# A nanobody against a Saccharibacteria glutaredoxin family protein

The surface covered by this nanobody comprised a stretch of helix, an exposed β-strand and a few neighbouring residues on a glutaredoxin family protein from Candidatus Saccharibacteria. In the starting design, the binder's CDR1 and CDR2 loops faced the helix, while CDR3 paired with the strand through backbone hydrogen bonds. All structures and binding outcomes described here were predicted, not measured.

Target sequence: MNAAKNITVYTTSSCAYCVMVKKWLSAKGRMFQEVNLDDAPNERQRLYQMSGQLTVPVTVVSDASGRQDITVGWNPAKLAAALAD

Starting nanobody: EVQLAESGGGLVEPGGSLRLSCAASGRTSSIQSMGWGRQAPGKQRELVATITRDGEIFYVDSVKGRFTISRDNAKNTVYLQMNSLKPEDTAVYYCNAVQDLGGGQYRRSWGQGTQVTVSS

This is the structural model for those sequences.
């Protein structure tokens, strides 16, 4: 079991890099919550508050203390670093 | 890294006011937003107010018109002026900051919290 970290991926319906992030996480055996901004437009403000921009994918890795590591875009090296124990 | 120190919590009667302060120290030049969240017992933490580096401000609907976030740029300090307080505002209030780490990486960090209790 990989750590108590929670993973949320912000996506849109027409987003190739979002598919890559989701496939990468699944290949690593990681469960994640998906927030599709086309279905939840109020979440766009939350995304902007986190990263100052609205581009997806955005992957949020939260630890037990509430600290969040936020990766914008498809970046497997940074995603792997955020997931490391 | 960034450290956050909250102050200004306390016990207040309904309708009263409190002013929270949060001072950031450490690598403060990387901060792209600061703000406040709160967590009542048995509930999830919620963002309450955020001010960005460019001055854009966001509030959760339940506090609009009653709470005001502001920033002292010289001191890397944000304030939350809480007016017309209600018992449902009772919570631990946590300062947070989001750092821009470069290369599309951001980090949200939280302070230790300050208790606000609104009761008769």
């Amino acid at each position: 079991m990989n750590a108590a970290k929670n993973i949320t991926v912000y996506t849109t319906s027409s987003c190739a890099y979002c598919v890559m992030v989701k496939k990468w996480l699944s290949a690593k055996g990681r469960m994640f919550q998906e927030v599709n901004l086309d279905d939840a437009p109020n979440e766009r403000q939350r995304l902007y508050q986190m990263s100052g921009q609205l581009t997806v994918p955005v992957t949020v890795v939260s630890d037990a203390s509430g600290r969040q590591d936020i990766t914008v875009g498809w970046n497997p090296a940074k995603l792997a670093a955020a997931l490391a124990d | 890294e960034v450290q956050l120190a909250e102050s200004g919590g306390g016990l207040v009667e309904p309708g009263g006011s409190l002013r929270l302060s949060c001072a950031a120290s450490g690598r403060t030049s990387s901060i792209q937003s600061m703000g406040w969240g709160r967590q009542a017992p048995g509930k999830q933490r919620e963002l309450v107010a955020t001010i960005t580096r460019d001055g854009e401000i966001f509030y959760v609907d339940s506090v609009k018109g009653r709470f005001t976030i502001s920033r002292d740029n010289a001191k890397n300090t944000v304030y939350l002026q809480m007016n017309s307080l209600k018992p449902e505002d009772t919570a631990v209030y946590y300062c947070n900051a989001v750092q821009d780490l470069g290369g599309g990486q951001y980090r949200r960090s939280w302070g230790q919290g300050t208790q606000v209790t609104v009761s008769s």

Residues are numbered sequentially along each chain, not by an antibody scheme. Each candidate was made from, and compared with, the parent sequence, meaning the best binder design up to that point.

1. Arg108→Asn altered a CDR3 residue that lay against target Gln68 and hydrogen-bonded to it through both backbone and side chain. Predicted affinity after the substitution was greatly reduced. No reliable binding mode emerged, so the cause is uncertain, but asparagine may be too short to reproduce arginine's contacts.

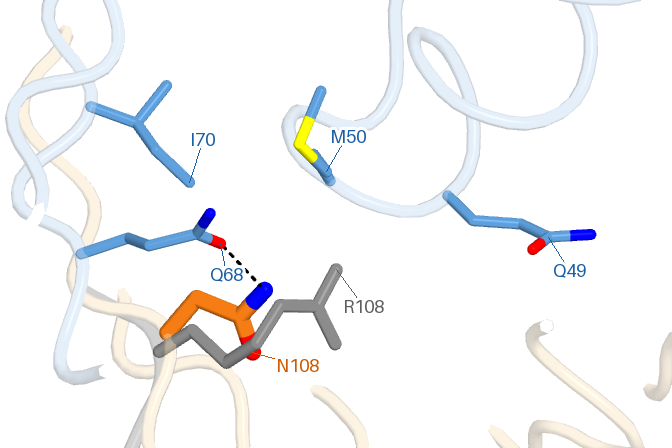
Arg108→Asn is shown with the old side chain in gray, the new one in orange, and target Gln49, Met50, Gln68 and Ile70 in blue. These views use one predicted model apiece and draw its polar contacts as dashes; a bond that most other predictions lack is treated as absent in the text.

2. Gln105→Phe/Arg108→Ser replaced the same arginine along with a CDR3 glutamine that hydrogen-bonded to target Thr71 and touched target Lys78. If tested, this candidate would be expected to fall far behind the parent sequence. It could not be placed confidently on the target. Both substitutions removed hydrogen-bonding side chains, and their effects cannot be separated.

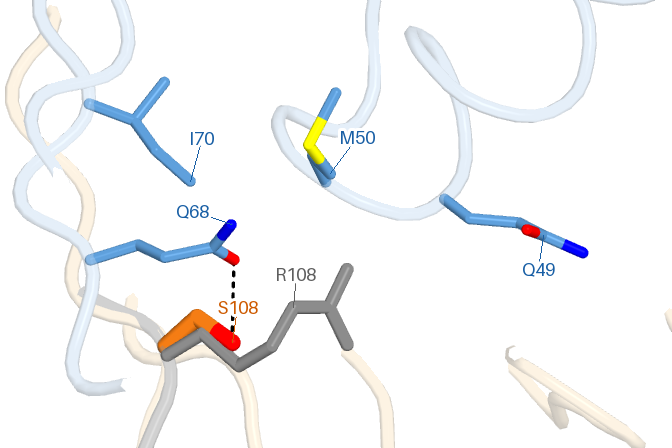
Arg108→Ser is shown with target Gln49, Met50, Gln68 and Ile70.

3. Glu56→Arg reversed the charge of a CDR2 residue that only grazed target Tyr48. For modelled binding, the substitution was beneficial, and it was carried forward. Arg56 rested against the tyrosine, probably because its long chain and flat, cationic tip suit an aromatic ring better than a carboxylate does.

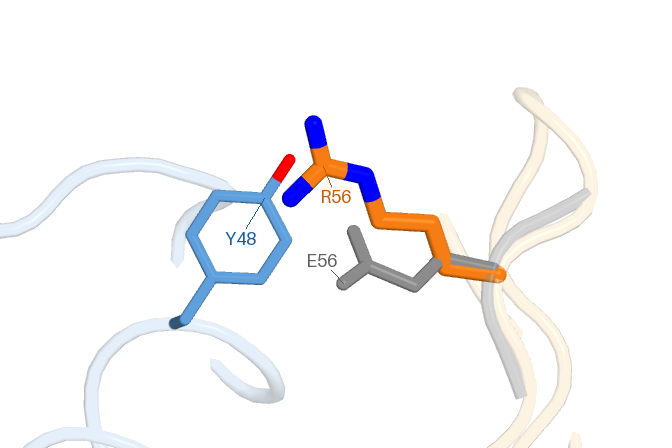
Glu56→Arg is shown with target Tyr48.

4. Ser33→Glu lengthened a CDR1 residue that made marginal contact with target Gln49. Introducing it sharply decreased predicted affinity. The binder adopted a different pose, in which Glu33 touched target Gln53 and Leu54 and hydrogen-bonded to target Leu54 and Thr55. A long, charged side chain may not have fitted the original arrangement, and its new contacts apparently did not compensate.

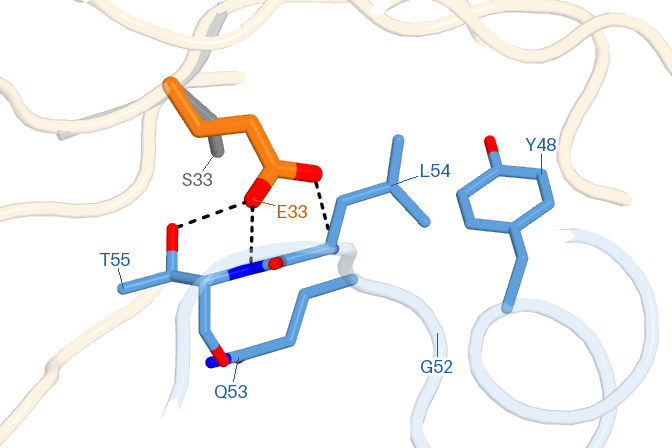
Ser33→Glu is shown, with the binders superimposed, beside target Tyr48, Gly52, Gln53, Leu54 and Thr55.

5. Tyr106→Lys removed a CDR3 ring that sat against target Ser51, Ile70 and Val72, with its hydroxyl bonded to the Ser51 backbone. In the prediction, this variant seemed to bind less strongly than the parent sequence. Lysine kept the position's backbone pairing with Ile70 and still touched Ser51 and Ile70, but lost the Ser51 hydrogen bond and the Val72 contact. A flexible, charged chain probably covered this largely nonpolar patch less well.

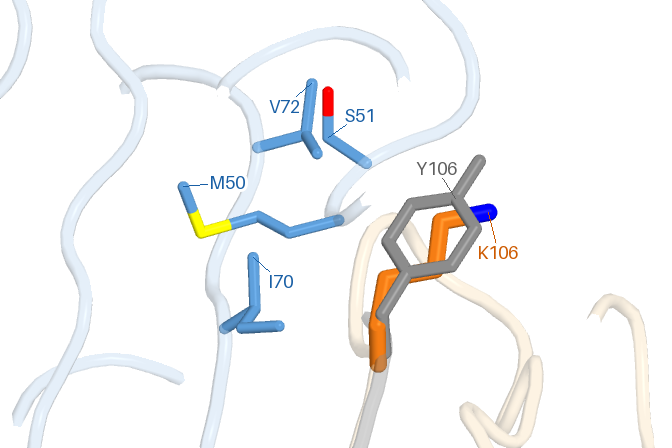
Tyr106→Lys is shown with target Met50, Ser51, Ile70 and Val72.

6. Arg107→Ile replaced a CDR3 residue that formed a salt bridge with target Asp69 while lying against the like-charged target Arg67. With isoleucine swapped in, the nanobody ended up a weaker predicted binder. Ile107 touched both target residues but offered no charge, suggesting that the salt bridge had outweighed any repulsion.

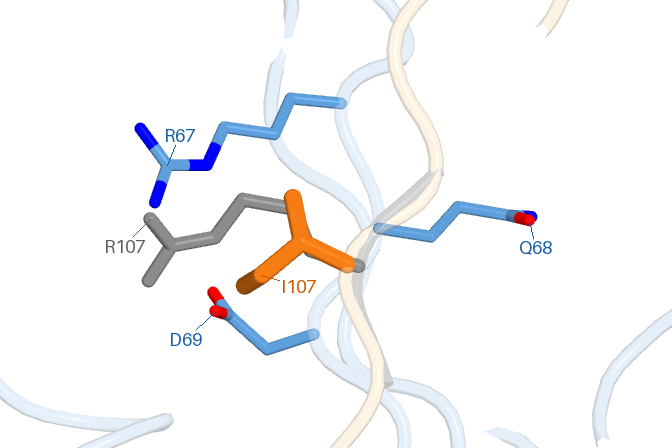
Arg107→Ile is shown with target Arg67, Gln68 and Asp69.

7. Phe58→Tyr/Gln105→His changed a CDR2 ring resting on target Gln45, Tyr48 and Gln49, together with the glutamine that met target Thr71 and Lys78. Computed affinity after these substitutions was reduced. Tyr58 kept the same neighbours, while His105 stayed against Lys78 but gave up Thr71 for a hydrogen bond to target Asp69. That exchange is a plausible cause, although neither substitution was examined alone.

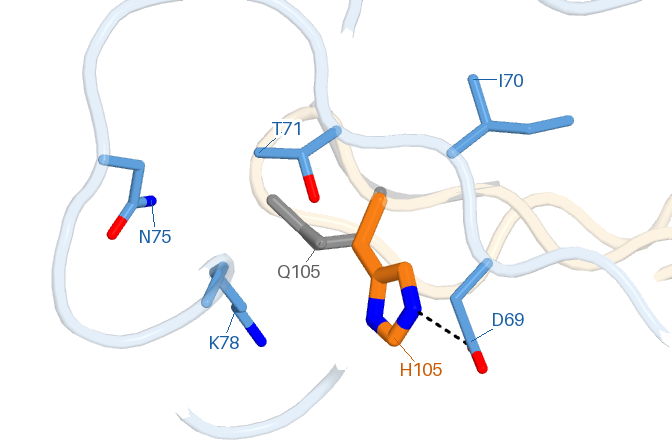
Gln105→His is shown with target Asp69, Ile70, Thr71, Asn75 and Lys78.

8. Tyr106→Val put a small, branched residue in place of the ring spanning target Ser51, Ile70 and Val72. In a test, this candidate would be expected to trail the parent sequence by a wide margin. Valine retained only the packing and backbone pairing with Ile70. Binder Thr50 also lost its hydrogen bond to target Gln49, and binder Phe58 and Gln105 packed less extensively, suggesting that a large residue here helped seat the whole interface.

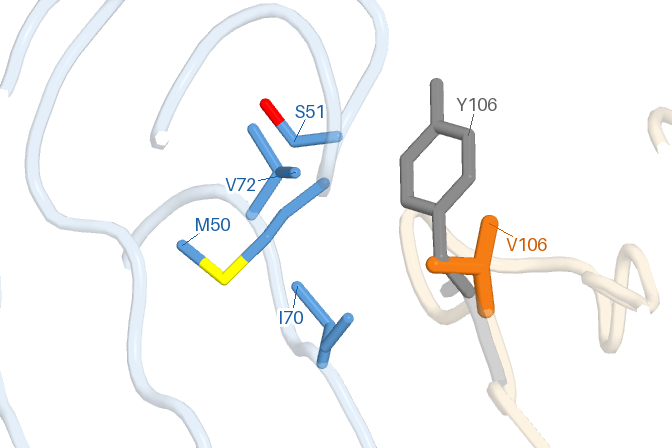
Tyr106→Val is shown with target Met50, Ser51, Ile70 and Val72.

9. Ser33→Thr added a methyl group to the CDR1 residue that brushed target Gln49. As far as predicted binding went, this was beneficial, and it joined Arg56 in the parent sequence. Thr33 hydrogen-bonded to the Gln49 backbone, while binder Phe58 exchanged contact with target Tyr48 for target Arg46. Branching probably oriented the hydroxyl without adding much bulk.

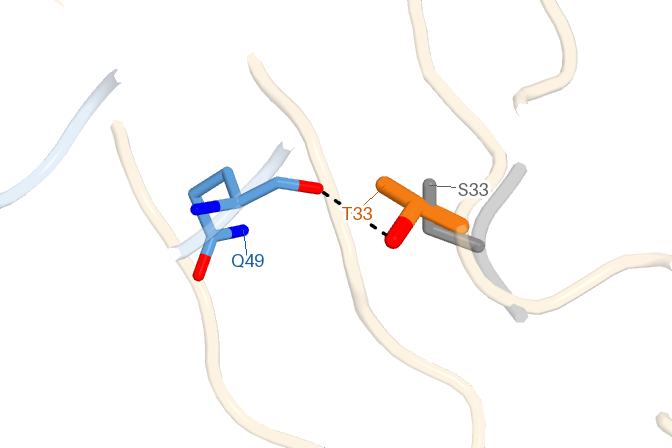
Ser33→Thr is shown with target Gln49.

10. Ile51→Leu/Ser109→Ala altered residues in CDR2 and CDR3 that only skimmed target Gln49 and Arg67, respectively. Introducing the pair greatly decreased modelled affinity. Neither new residue touched the target consistently, binder Thr33 lost its hydrogen bond, and binder Phe58 shifted back from target Arg46 to Tyr48. The small direct contacts do not explain the loss; one or both positions may have supported loop shape.

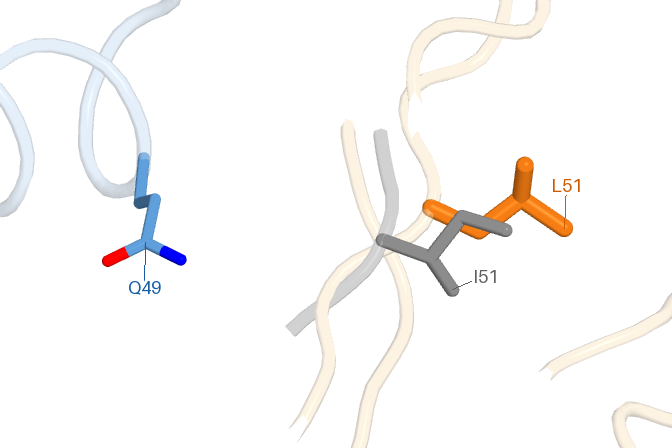
Ile51→Leu is shown with target Gln49.

11. Gly104→Leu gave a side chain to a CDR3 residue whose backbone paired with that of target Val72. The modelled variant seemed to bind about as strongly as the parent sequence, and glycine was retained. Leu104 preserved the pairing and leaned on Val72, while binder Val98 settled against target Met50. These added contacts brought no evident benefit, for reasons the structure left unclear.

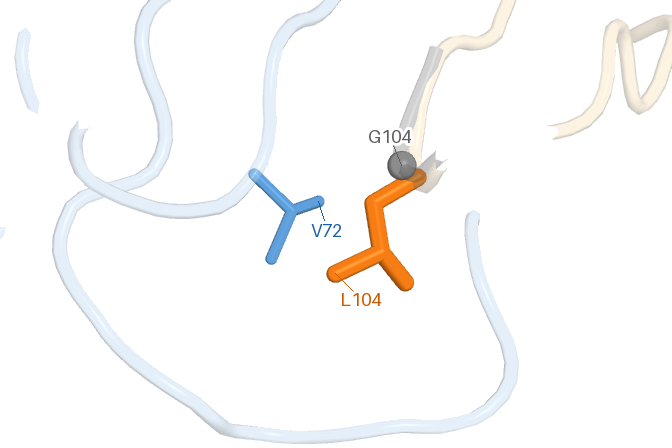
Gly104→Leu is shown with target Val72.

12. Tyr106→Val, now in the presence of binder Thr33, again removed the ring contacting target Ser51, Ile70 and Val72. With valine swapped in, the nanobody was predicted to be a much weaker binder. This time no dependable pose was found, so Thr33 apparently could not make up for the missing ring.

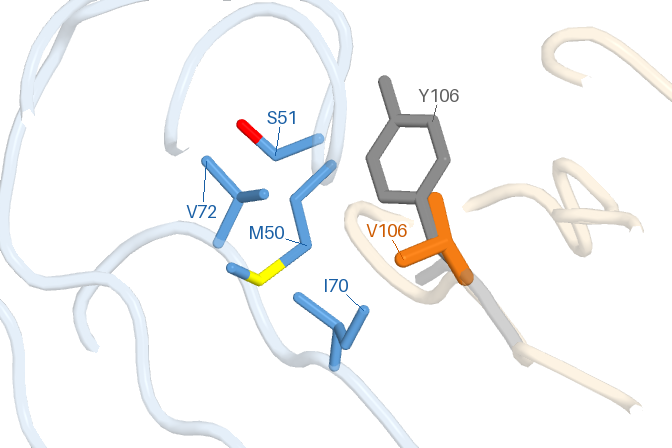
Tyr106→Val is shown beside target Met50, Ser51, Ile70 and Val72.

13. Arg108→Lys conserved the charge of the residue that lay along target Gln68 and hydrogen-bonded to it. Predicted affinity afterwards was greatly reduced. Lysine kept only the backbone pairing, and binder Phe58 lost contact with target Arg46. Together with the asparagine result, this suggests that the site depended on arginine's reach and planar guanidinium group, beyond charge alone.

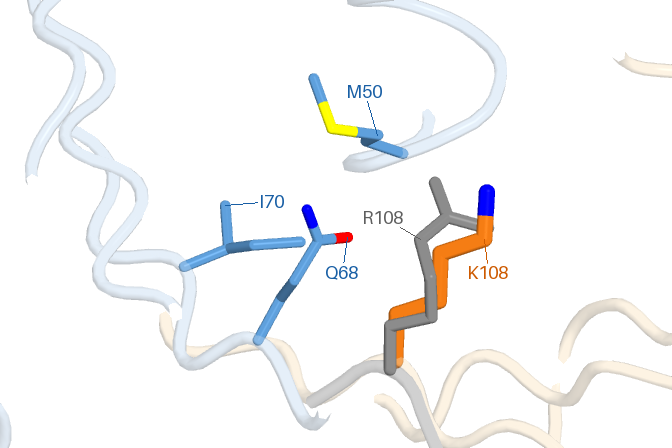
Arg108→Lys is shown with target Met50, Gln68 and Ile70.

14. Thr50→Asp/Val98→Ile changed a CDR2 residue hydrogen-bonded to target Gln49 and a CDR3 residue that scarcely reached target Met50. If tested, this candidate would be expected to come out ahead of the parent sequence, and both substitutions were kept. Asp50 hydrogen-bonded to Gln49 and pressed against it, while Ile98 made fuller contact with Met50. A carboxylate is a good acceptor for an amide, and isoleucine offers more nonpolar reach, so either or both may have helped.

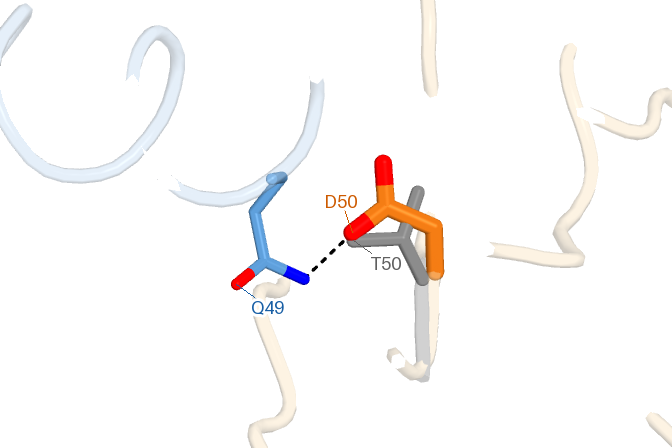
Thr50→Asp is shown with target Gln49.

15. Tyr106→Phe removed just the hydroxyl that bonded to the backbone of target Ser51. For computed binding, the substitution was neutral, and tyrosine stayed. Phenylalanine maintained the contacts with target Ser51, Ile70 and Val72, as well as the backbone pairing. Set beside lysine and valine, it implies that the ring mattered more than the hydroxyl.

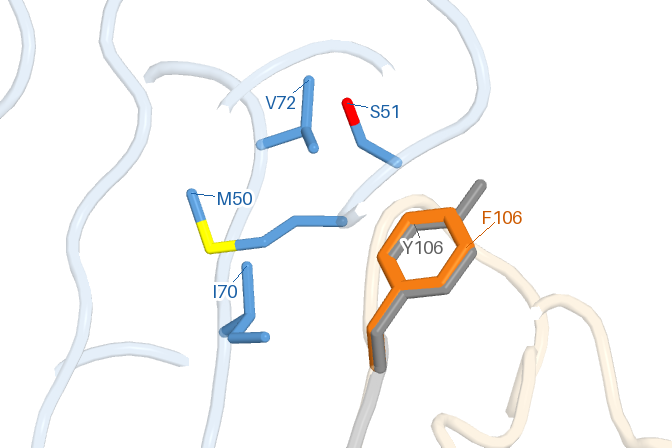
Tyr106→Phe is shown with target Met50, Ser51, Ile70 and Val72.

16. Asp50→Ile/Ile98→Trp replaced a hydrogen-bonding partner of target Gln49 and a nonpolar neighbour of target Met50. Introducing the pair sharply decreased predicted affinity. No trustworthy complex was obtained. Isoleucine's side chain cannot hydrogen-bond and tryptophan may have been too bulky, but neither can be singled out.

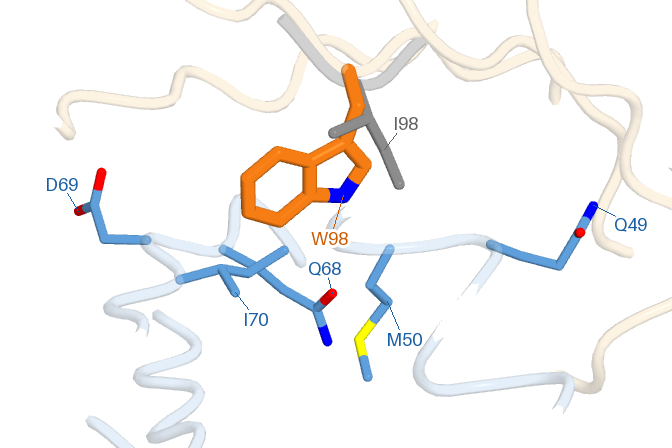
Ile98→Trp is shown, overlaid on the parent's pose, with target Gln49, Met50, Gln68, Asp69 and Ile70.

The best design overall was candidate 14, which carried Ser33→Thr/Thr50→Asp/Glu56→Arg/Val98→Ile. It was predicted to bind far better than the starting nanobody, with a confidently modelled interface.

Final nanobody: EVQLAESGGGLVEPGGSLRLSCAASGRTSSIQTMGWGRQAPGKQRELVADITRDGRIFYVDSVKGRFTISRDNAKNTVYLQMNSLKPEDTAVYYCNAIQDLGGGQYRRSWGQGTQVTVSS

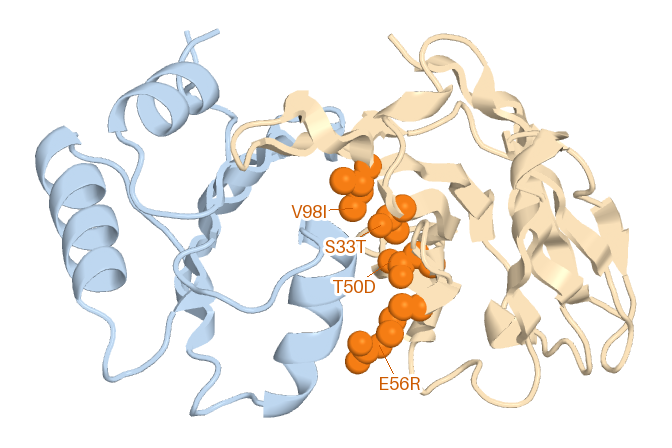
The whole final complex is shown with the target in pale blue, the binder in pale orange, and side chains that differ from the start as orange spheres.

Along the target strand, the predictions favor a CDR3 whose backbone at positions 104, 106 and 108 pairs with target Val72, Ile70 and Gln68. Its preferred side chains are an aromatic ring at 106, either tyrosine or phenylalanine, arginine at 107 for target Asp69, and arginine at 108 for target Gln68. Glutamine at 105 appears to suit target Thr71, although it was never varied alone.

Against the helix, where the predicted gains arose, they favor binder Thr33 for the backbone of target Gln49, binder Arg56 for target Tyr48, and the binder pair Asp50 and Ile98 for target Gln49 and Met50, with binder Phe58 resting alongside. They disfavor glutamate at 33, loss of the ring at 106 or the charge at 107, and even lysine at 108. The combinations of Ile50 with Trp98 and of Leu51 with Ala109 are also best avoided in the binder, the latter a reminder that residues with little direct contact may still shape an interface.